# Mutations in an antibody Fv against UPF0122 protein LCK_01291

The target is UPF0122 protein LCK_01291 from Lactobacillaceae: MNFEEKNRINGLFGFYGELLTTKQQDYLRYYFEDDYSIVEIAEAELVSRQAVSDNIKRGIDQLVKYEHVLHLQRNFEARSAIEKQVQAYIDLHYRDDETLKQLVSQLLAHEIED

The starting Fv, numbered sequentially along each chain: VH: QVQLVQSGAEVKKPGASVKVSCKASGYSFGKRSINWVRQAPGQGLEWMGWILLNTGRTDYAQKVQGRVTMTADTSTSTAYMDLRSLRSDDTAVYYCARHIISDDGKRSWVWGQGTTVTVSS VL: DIVMTQTPLSLSVTPGQPASISCKSSQSLVDDDGDNYLYWYLQKPGQPPQLLIYEASNRASGVPDRFSGSGSGTDFTLKISRVEAEDVGIYYCMQAFERPYTFGQGTKVEIK

This is the structural model for those sequences.
């Protein structure tokens, strides 16, 4: 799995991970957050390598299915692109308006927290 | 190749604490787990807990929850189990154990030699 | 906690004869993938336990083919097709479906 695919799946896990089974969540965290190999997870959890691989694959498939229906990541990315345009516009036309700049900064910080 | 060598036998009084060490030799300490299992004289095996060595995440059996702390020192490749407020029914052989998957995909479990802890009044 | 119940608790076997040990769990050990988190261990006299069977039916590294595991869900069996002198010890089942992992009471196997 290449770097871009890992980042995409990790992003989906940020939106939908709580909807997965506890075991799916644990194995995805091992694999994507903690950078464990399949063998390392299998040894840690007393399961076969195939069971780990299958659980990770099903977890990924479920995240993709949620995004296909709900589009939370797509919508977040589209909204974030518009927010960057707004910030650029403010910096160009309203750069001395510290209240407006602070409100936009707060909006962006709120979006990161979600 | 991978061996787990535990600290020596301990004799303790009720109310005391014991800290058992488990030193791994060989490679791959970090992203592994250590299980702690005890066996009272003439009794079966009892799982006490599990520690994930590189994160320090632990999970303890309810019977010992609140009295046990499991830690790891990656610089010395050593896991520790600290059991406090000892009671006579804590008398047991304490094992550390690690699950290994061989190159052919088959499994084994490497056990330490055991540490006898005797709690007597 | 998942309770593991072994039967019998003791076996006396003539060398070369089969032996069979039952293990029952208080709840299913099978996950959504169909994997059974049931393990069999042998503890020979004076030694730590050693893994025989993982995930109900797979032999661990170095385990002879006279050992076999079967079962699913809540009912599991370890069979020894021909008991040898080196098979003496206490056999345990263990569930790893959820922590805390729990063991059966043990089955002592002796040679007549």
């Amino acid at each position: 799995m290449n770097f871009e695919e890992k980042n995409r799946i990790n992003g989906l896990f940020g939106f939908y991970g709580e909807l997965l089974t506890t075991k799916q969540q644990d194995y995805l965290r091992y694999y994507f957050e903690d950078d464990y190999s399949i063998v390392e997870i299998a040894e840690a959890e007393l399961v076969s390598r195939q069971a780990v691989s299958d659980n990770i694959k099903r977890g990924i498939d479920q995240l993709v299915k949620y995004e296909h229906v709900l589009h939370l990541q797509r919508n977040f990315e589209a909204r974030s692109a518009i927010e960057k345009q707004v910030q650029a516009y403010i910096d160009l036309h309203y750069r001395d308006d510290e209240t407006l700049k602070q409100l936009v900064s707060q909006l962006l910080a709120h979006e990161i927290e979600d | 190749q991978v061996q787990l060598v535990q600290s020596g036998a301990e004799v303790k009084k009720p109310g005391a604490s014991v800290k058992v060490s488990c030193k791994a030799s060989g490679y791959s300490f970090g992203k592994r787990s250590i299980n702690w299992v005890r066996q009272a004289p003439g009794q079966g095996l009892e799982w006490m807990g599990w520690i994930l060595l590189n994160t320090g995440r632990t999970d303890y059996a309810q019977k010992v929850q609140g009295r046990v702390t499991m830690t790891a020192d990656t610089s010395t490749s050593t896991a520790y189990m600290d059991l406090r407020s000892l009671r006579s029914d804590d008398t047991a052989v304490y094992y550390c154990a690690r699950h290994i998957i061989s190159d052919d995909g088959k499994r084994s479990w490497v056990w330490g030699q055991g540490t006898t802890v005797t709690v007597s009044s | 906690d998942i309770v593991m119940t072994q039967t019998p608790l003791s076996l006396s076997v003539t060398p070369g004869q089969p032996a069979s040990i039952s293990c029952k769990s208080s709840q299913s050990l099978v996950d959504d993938d169909g994997d059974n988190y049931l393990y069999w261990y042998l503890q020979k006299p004076g030694q730590p336990p050693q893994l025989l069977i993982y995930e109900a039916s797979n032999r661990a590294s170095g385990v002879p083919d006279r050992f076999s595991g079967s079962g699913s869900g809540t009912d599991f069996t370890l069979k020894i097709s021909r008991v040898e002198a080196e098979d003496v010890g206490i056999y345990y089942c263990m569930q790893a479906f959820e922590r805390p992992y729990t063991f059966g009471q043990g089955t002592k196997v002796e040679i007549k």

All structures and outcomes here are a structural model's predictions, plausible but untested by experiment.

## Heavy K31H

Heavy K31 hydrogen-bonds to the backbone of target D35 and rests against target Y36 and E40. What happens with histidine here?

The candidate scores below the starting design, which remains the template. It has no reliably modelled pose, but histidine may lack lysine's flexible reach.

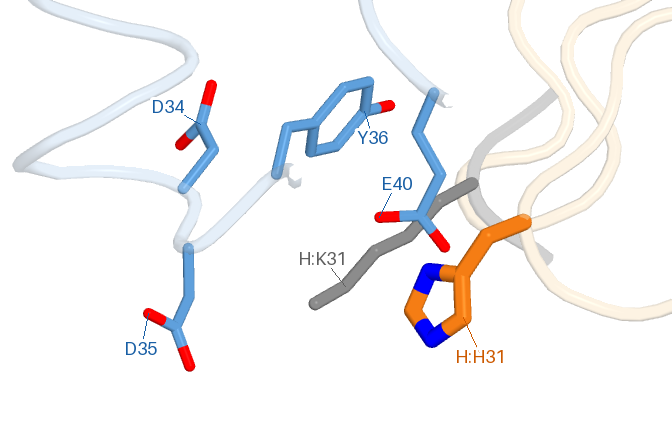
Heavy K31H near target D35, Y36 and E40, with the old side chain gray, the new one orange and target residues blue. Each close-up shows one of several predicted models, with close polar atoms joined by dashes; the discussion ignores those that don't recur across predictions.

## Heavy N54L and light Y101W

Heavy N54 hydrogen-bonds to target Y36, while light Y101 touches target L46. How do leucine and tryptophan fare in their places?

The pair ranks lower, and its placement is uncertain. Leucine's inability to make that bond or tryptophan's bulk could be responsible.

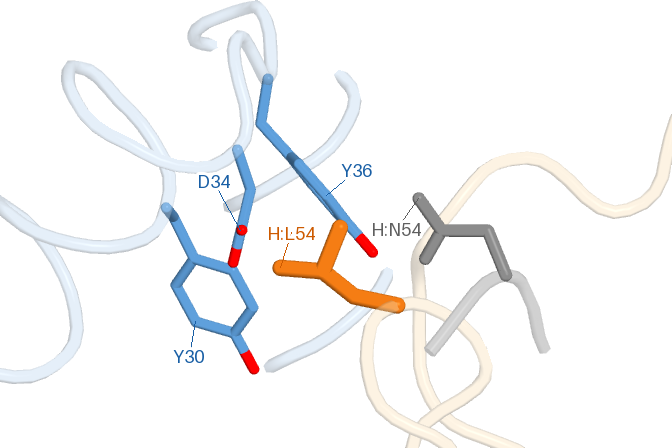
Heavy N54L, laid onto the template's pose, near target Y30, D34 and Y36.

## Heavy H99A

Heavy H99 hydrogen-bonds to the backbone of target E43 and touches target L46. What does trimming it to alanine do?

The candidate underperforms in silico, with no dependable pose. In this template, the remaining contacts may be too weak to make up for the lost ring.

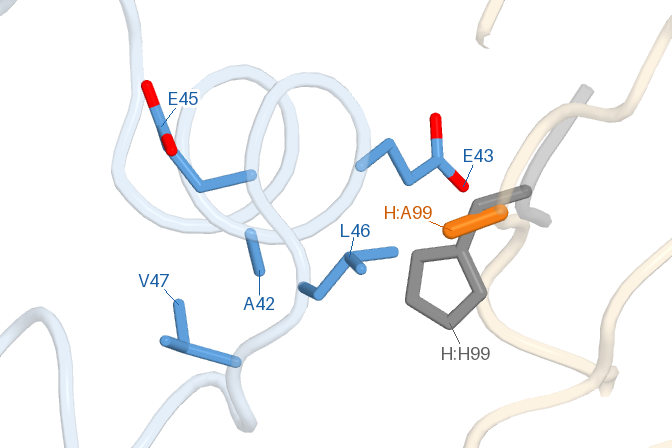
Heavy H99A near target A42, E43, E45 and L46.

## Heavy L52F

Heavy L52 lies against target Y30 and Y36. How does phenylalanine suit these aromatic neighbours?

It is predicted to bind more weakly. Its contacts are unresolved, though the space beside the tyrosines may be sized for leucine.

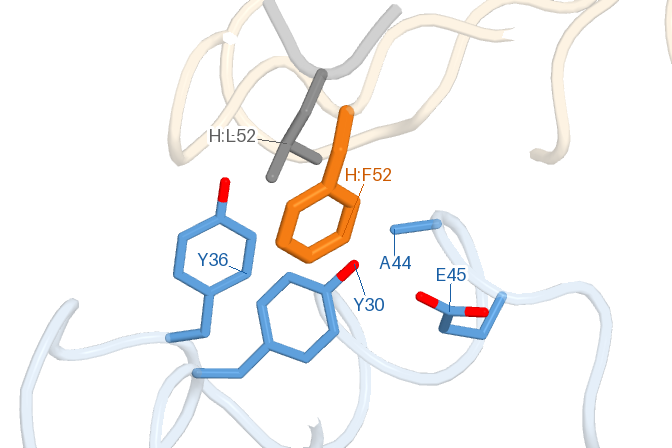
Heavy L52F, laid onto the template's pose, beside target Y30 and Y36.

## Heavy S33R

Heavy S33 touches target A44 and hydrogen-bonds to its backbone. What if it becomes arginine?

This mutation ranks lower, and no clear pose emerges. A site so close to the target backbone probably has little room for arginine.

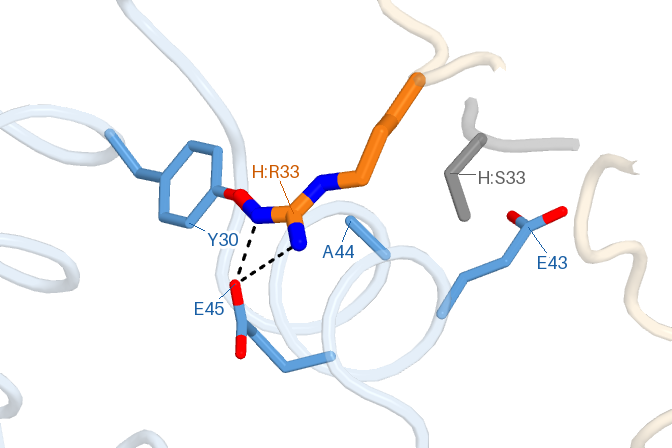
Heavy S33R near target E43, A44 and E45.

## Heavy D103E and D104L

Neither of these CDR-H3 aspartates has a lasting contact with the target. Does changing them to glutamate and leucine matter?

Together they score below the template, without a trustworthy pose. Direct contacts do not explain this; an altered loop shape is one possibility.

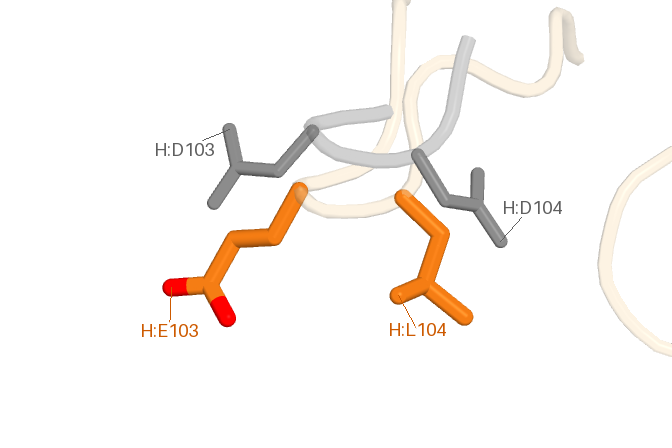
Heavy D103E and D104L, laid onto the template's pose, with no target residue near enough to draw.

## Heavy I100H

Heavy I100 only grazes target E43. How does a polar histidine compare?

Predicted binding is weaker, and the pose is uncertain. So faint a contact explains little, but isoleucine may help support CDR-H3.

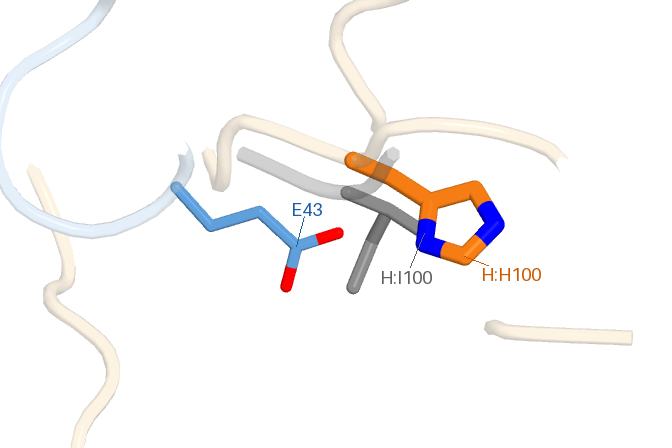
Heavy I100H beside target E43.

## Heavy K31I

What if heavy K31, with its bond to the target D35 backbone and its contacts with target Y36 and E40, becomes isoleucine?

Isoleucine underperforms in silico and cannot be placed reliably. Taken with histidine, this suggests that lysine's length and charged tip suit this acidic patch.

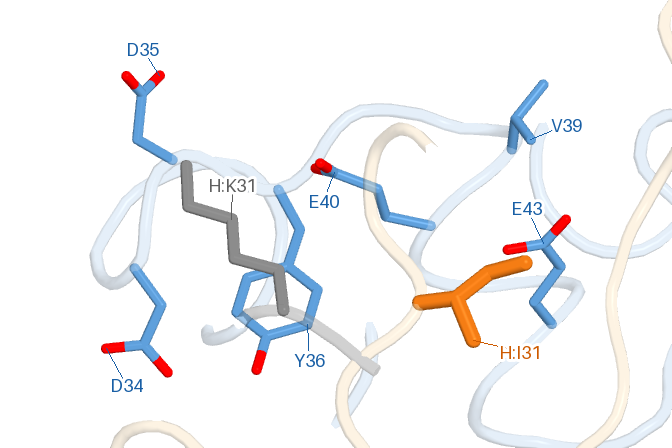
Heavy K31I, laid onto the template's pose, near target D35, Y36 and E40.

## Heavy L52G

What follows when glycine removes the heavy L52 side chain that meets target Y30 and Y36?

The candidate ranks lower, with its pose unresolved. Glycine probably leaves a gap where phenylalanine may crowd, pointing to a preference for a medium-sized hydrophobic residue.

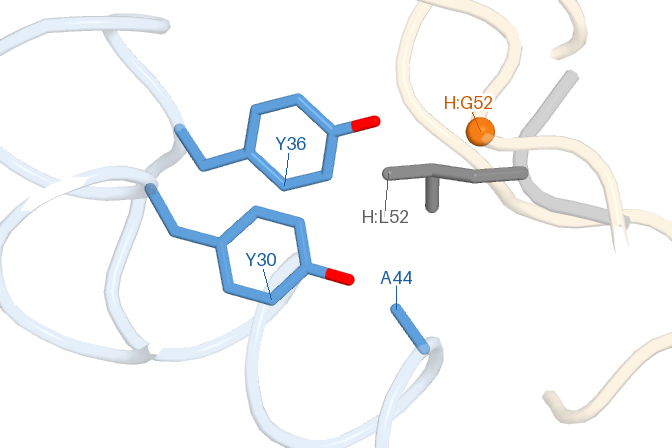
Heavy L52G near target Y30, Y36 and A44.

## Heavy I100N and light Y39L

Heavy I100 brushes target E43, and light Y39 hydrogen-bonds to the backbone of target L46. How do asparagine and leucine perform here?

They score below the template and give no reliable pose. Losing the tyrosine's bond or unsettling CDR-H3 could account for this, but the effects cannot be separated.

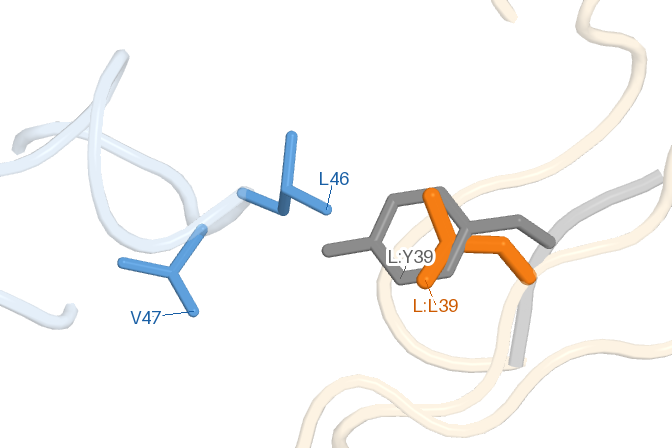
Light Y39L beside target L46 and V47.

## Light D35Y

Light D35, in CDR-L1, scarcely reaches target A51. What does tyrosine do here?

This candidate is predicted to bind more tightly and becomes the template. Light Y35 lies against target Q50, A51 and D54 and hydrogen-bonds to that aspartate, while light Y37 gains contact with target K23. The benefit probably comes from covering more of the helix and replacing a negative charge near target D54 with a hydrogen-bond donor.

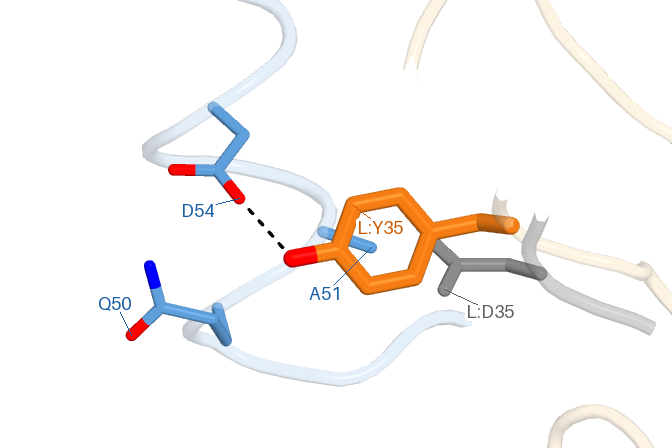
Light D35Y beside target Q50, A51 and D54.

## Heavy H99A and light D33N

Heavy H99 now hydrogen-bonds to the backbones of target A42 and E45 and touches target E43. Light D33 touches target D54 and forms a salt bridge with target R58. What comes of changing both?

The pair outperforms the template in silico, and both mutations carry forward. Heavy A99 just brushes target E43 and L46. Light N33 keeps both neighbours, with a hydrogen bond replacing the salt bridge. New hydrogen bonds join heavy R107 to the target A42 backbone, light Y37 to target N55, and the light A96 backbone to target K23, while heavy R107 loses contact with target S48.

Neutral asparagine may ease repulsion from target D54. Heavy H99A alone ranks lower on the starting design, but the template differs here, so neither mutation can take sole credit.

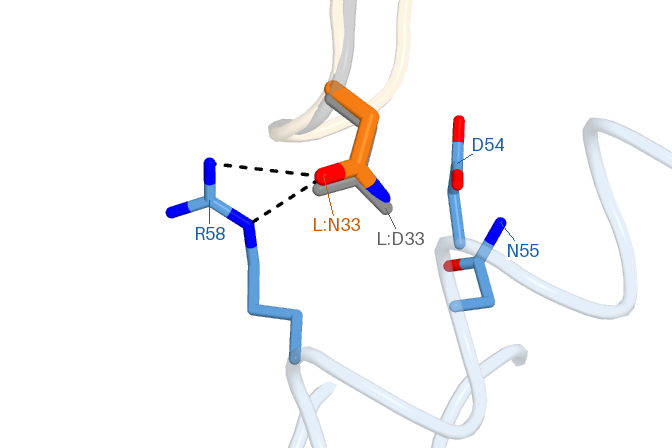
Light D33N near target D54, N55 and R58.

## Light Y35F

Light Y35 covers target Q50, A51 and D54, hydrogen-bonding to the last. What is the effect of removing its hydroxyl?

Phenylalanine ranks lower, so tyrosine stays. The ring meets the same residues without the hydrogen bond, which suggests that the bond adds to what packing provides.

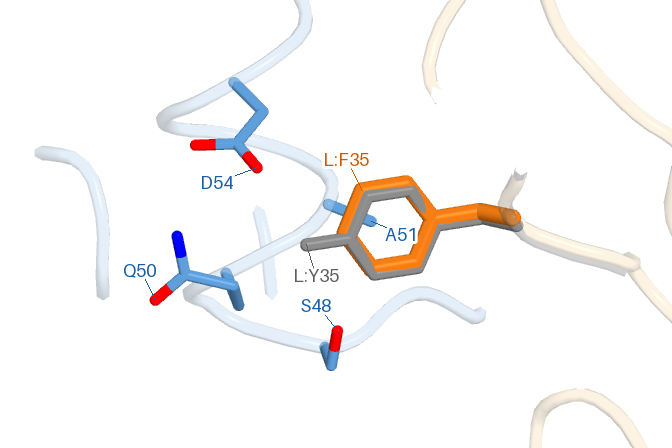
Light Y35F beside target Q50, A51 and D54.

## Heavy R107L

Heavy R107, in CDR-H3, hydrogen-bonds to the backbones of target A42 and V47 and leans on that valine. How does leucine compare?

Leucine scores above the template and is kept. It nestles against target L46 and V47, and heavy I101 gains contacts with target V39 and A42. The hydrogen bonds from light N33 to target R58 and from the light A96 backbone to target K23 disappear. A better nonpolar fit seems to outweigh the lost polar contacts.

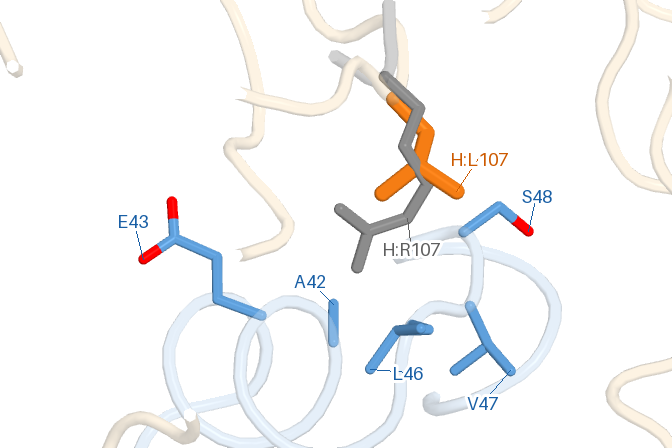
Heavy R107L near target A42, L46 and V47.

## Heavy R98N

Heavy R98 forms a salt bridge with target E43. What happens with a shorter, neutral asparagine?

The candidate ranks about level, and the template keeps arginine. Heavy N98 has no persistent target contact. The salt bridge to target E40 passes from heavy R32 to heavy K31, and light N33 regains its bond to target R58. These shifts may offset the loss.

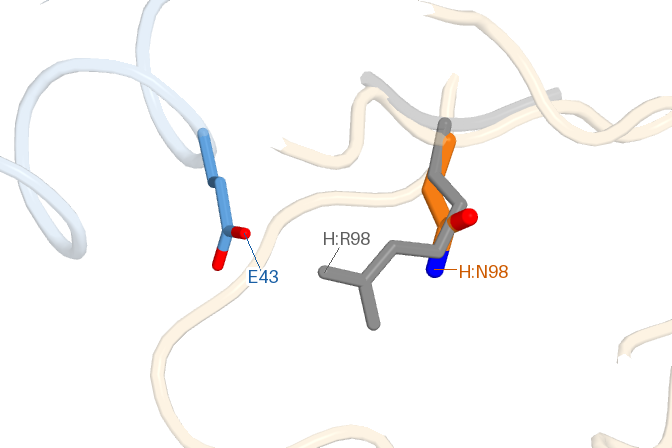
Heavy R98N beside target E43.

## The best design and what the predictions favor

The best design carries heavy H99A and R107L with light D33N and D35Y, and it ranks far higher than the start: VH: QVQLVQSGAEVKKPGASVKVSCKASGYSFGKRSINWVRQAPGQGLEWMGWILLNTGRTDYAQKVQGRVTMTADTSTSTAYMDLRSLRSDDTAVYYCARAIISDDGKLSWVWGQGTTVTVSS VL: DIVMTQTPLSLSVTPGQPASISCKSSQSLVDDNGYNYLYWYLQKPGQPPQLLIYEASNRASGVPDRFSGSGSGTDFTLKISRVEAEDVGIYYCMQAFERPYTFGQGTKVEIK

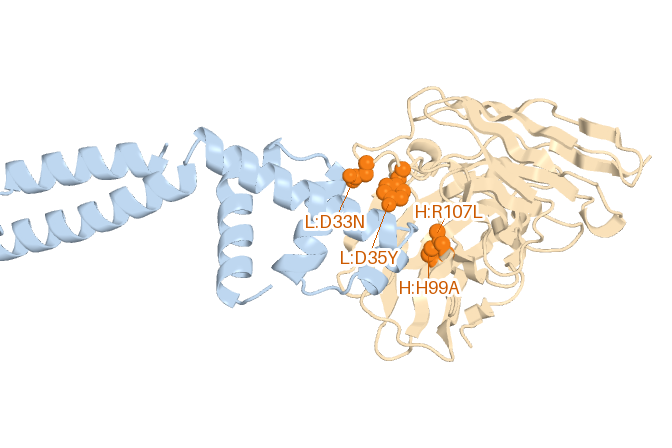
The whole complex, with the target pale blue, the binder pale orange and side chains that differ from the start as orange spheres.

The predictions favor nonpolar and aromatic side chains around target L46 and V47, supplied by heavy L107 and W109 and light Y37 and Y101, with heavy I101 against the preceding helix. Near target D54, they favor tyrosine at light 35, hydroxyl included. Neutral light N33 and small heavy A99 are supported only as a pair.

The target's acidic patch is met by heavy K31, R32 and R98, though the last can become asparagine at no clear predicted cost. Heavy 33 appears to need a small polar residue, and heavy 52 a medium-sized hydrophobic one.

The predictions argue against histidine or isoleucine at heavy 31, arginine at heavy 33, phenylalanine or glycine at heavy 52, and histidine at heavy 100. More tentatively, since the evidence comes from paired mutations, they favor keeping heavy D103 and D104 and the hydrogen-bonding heavy N54 and light Y39.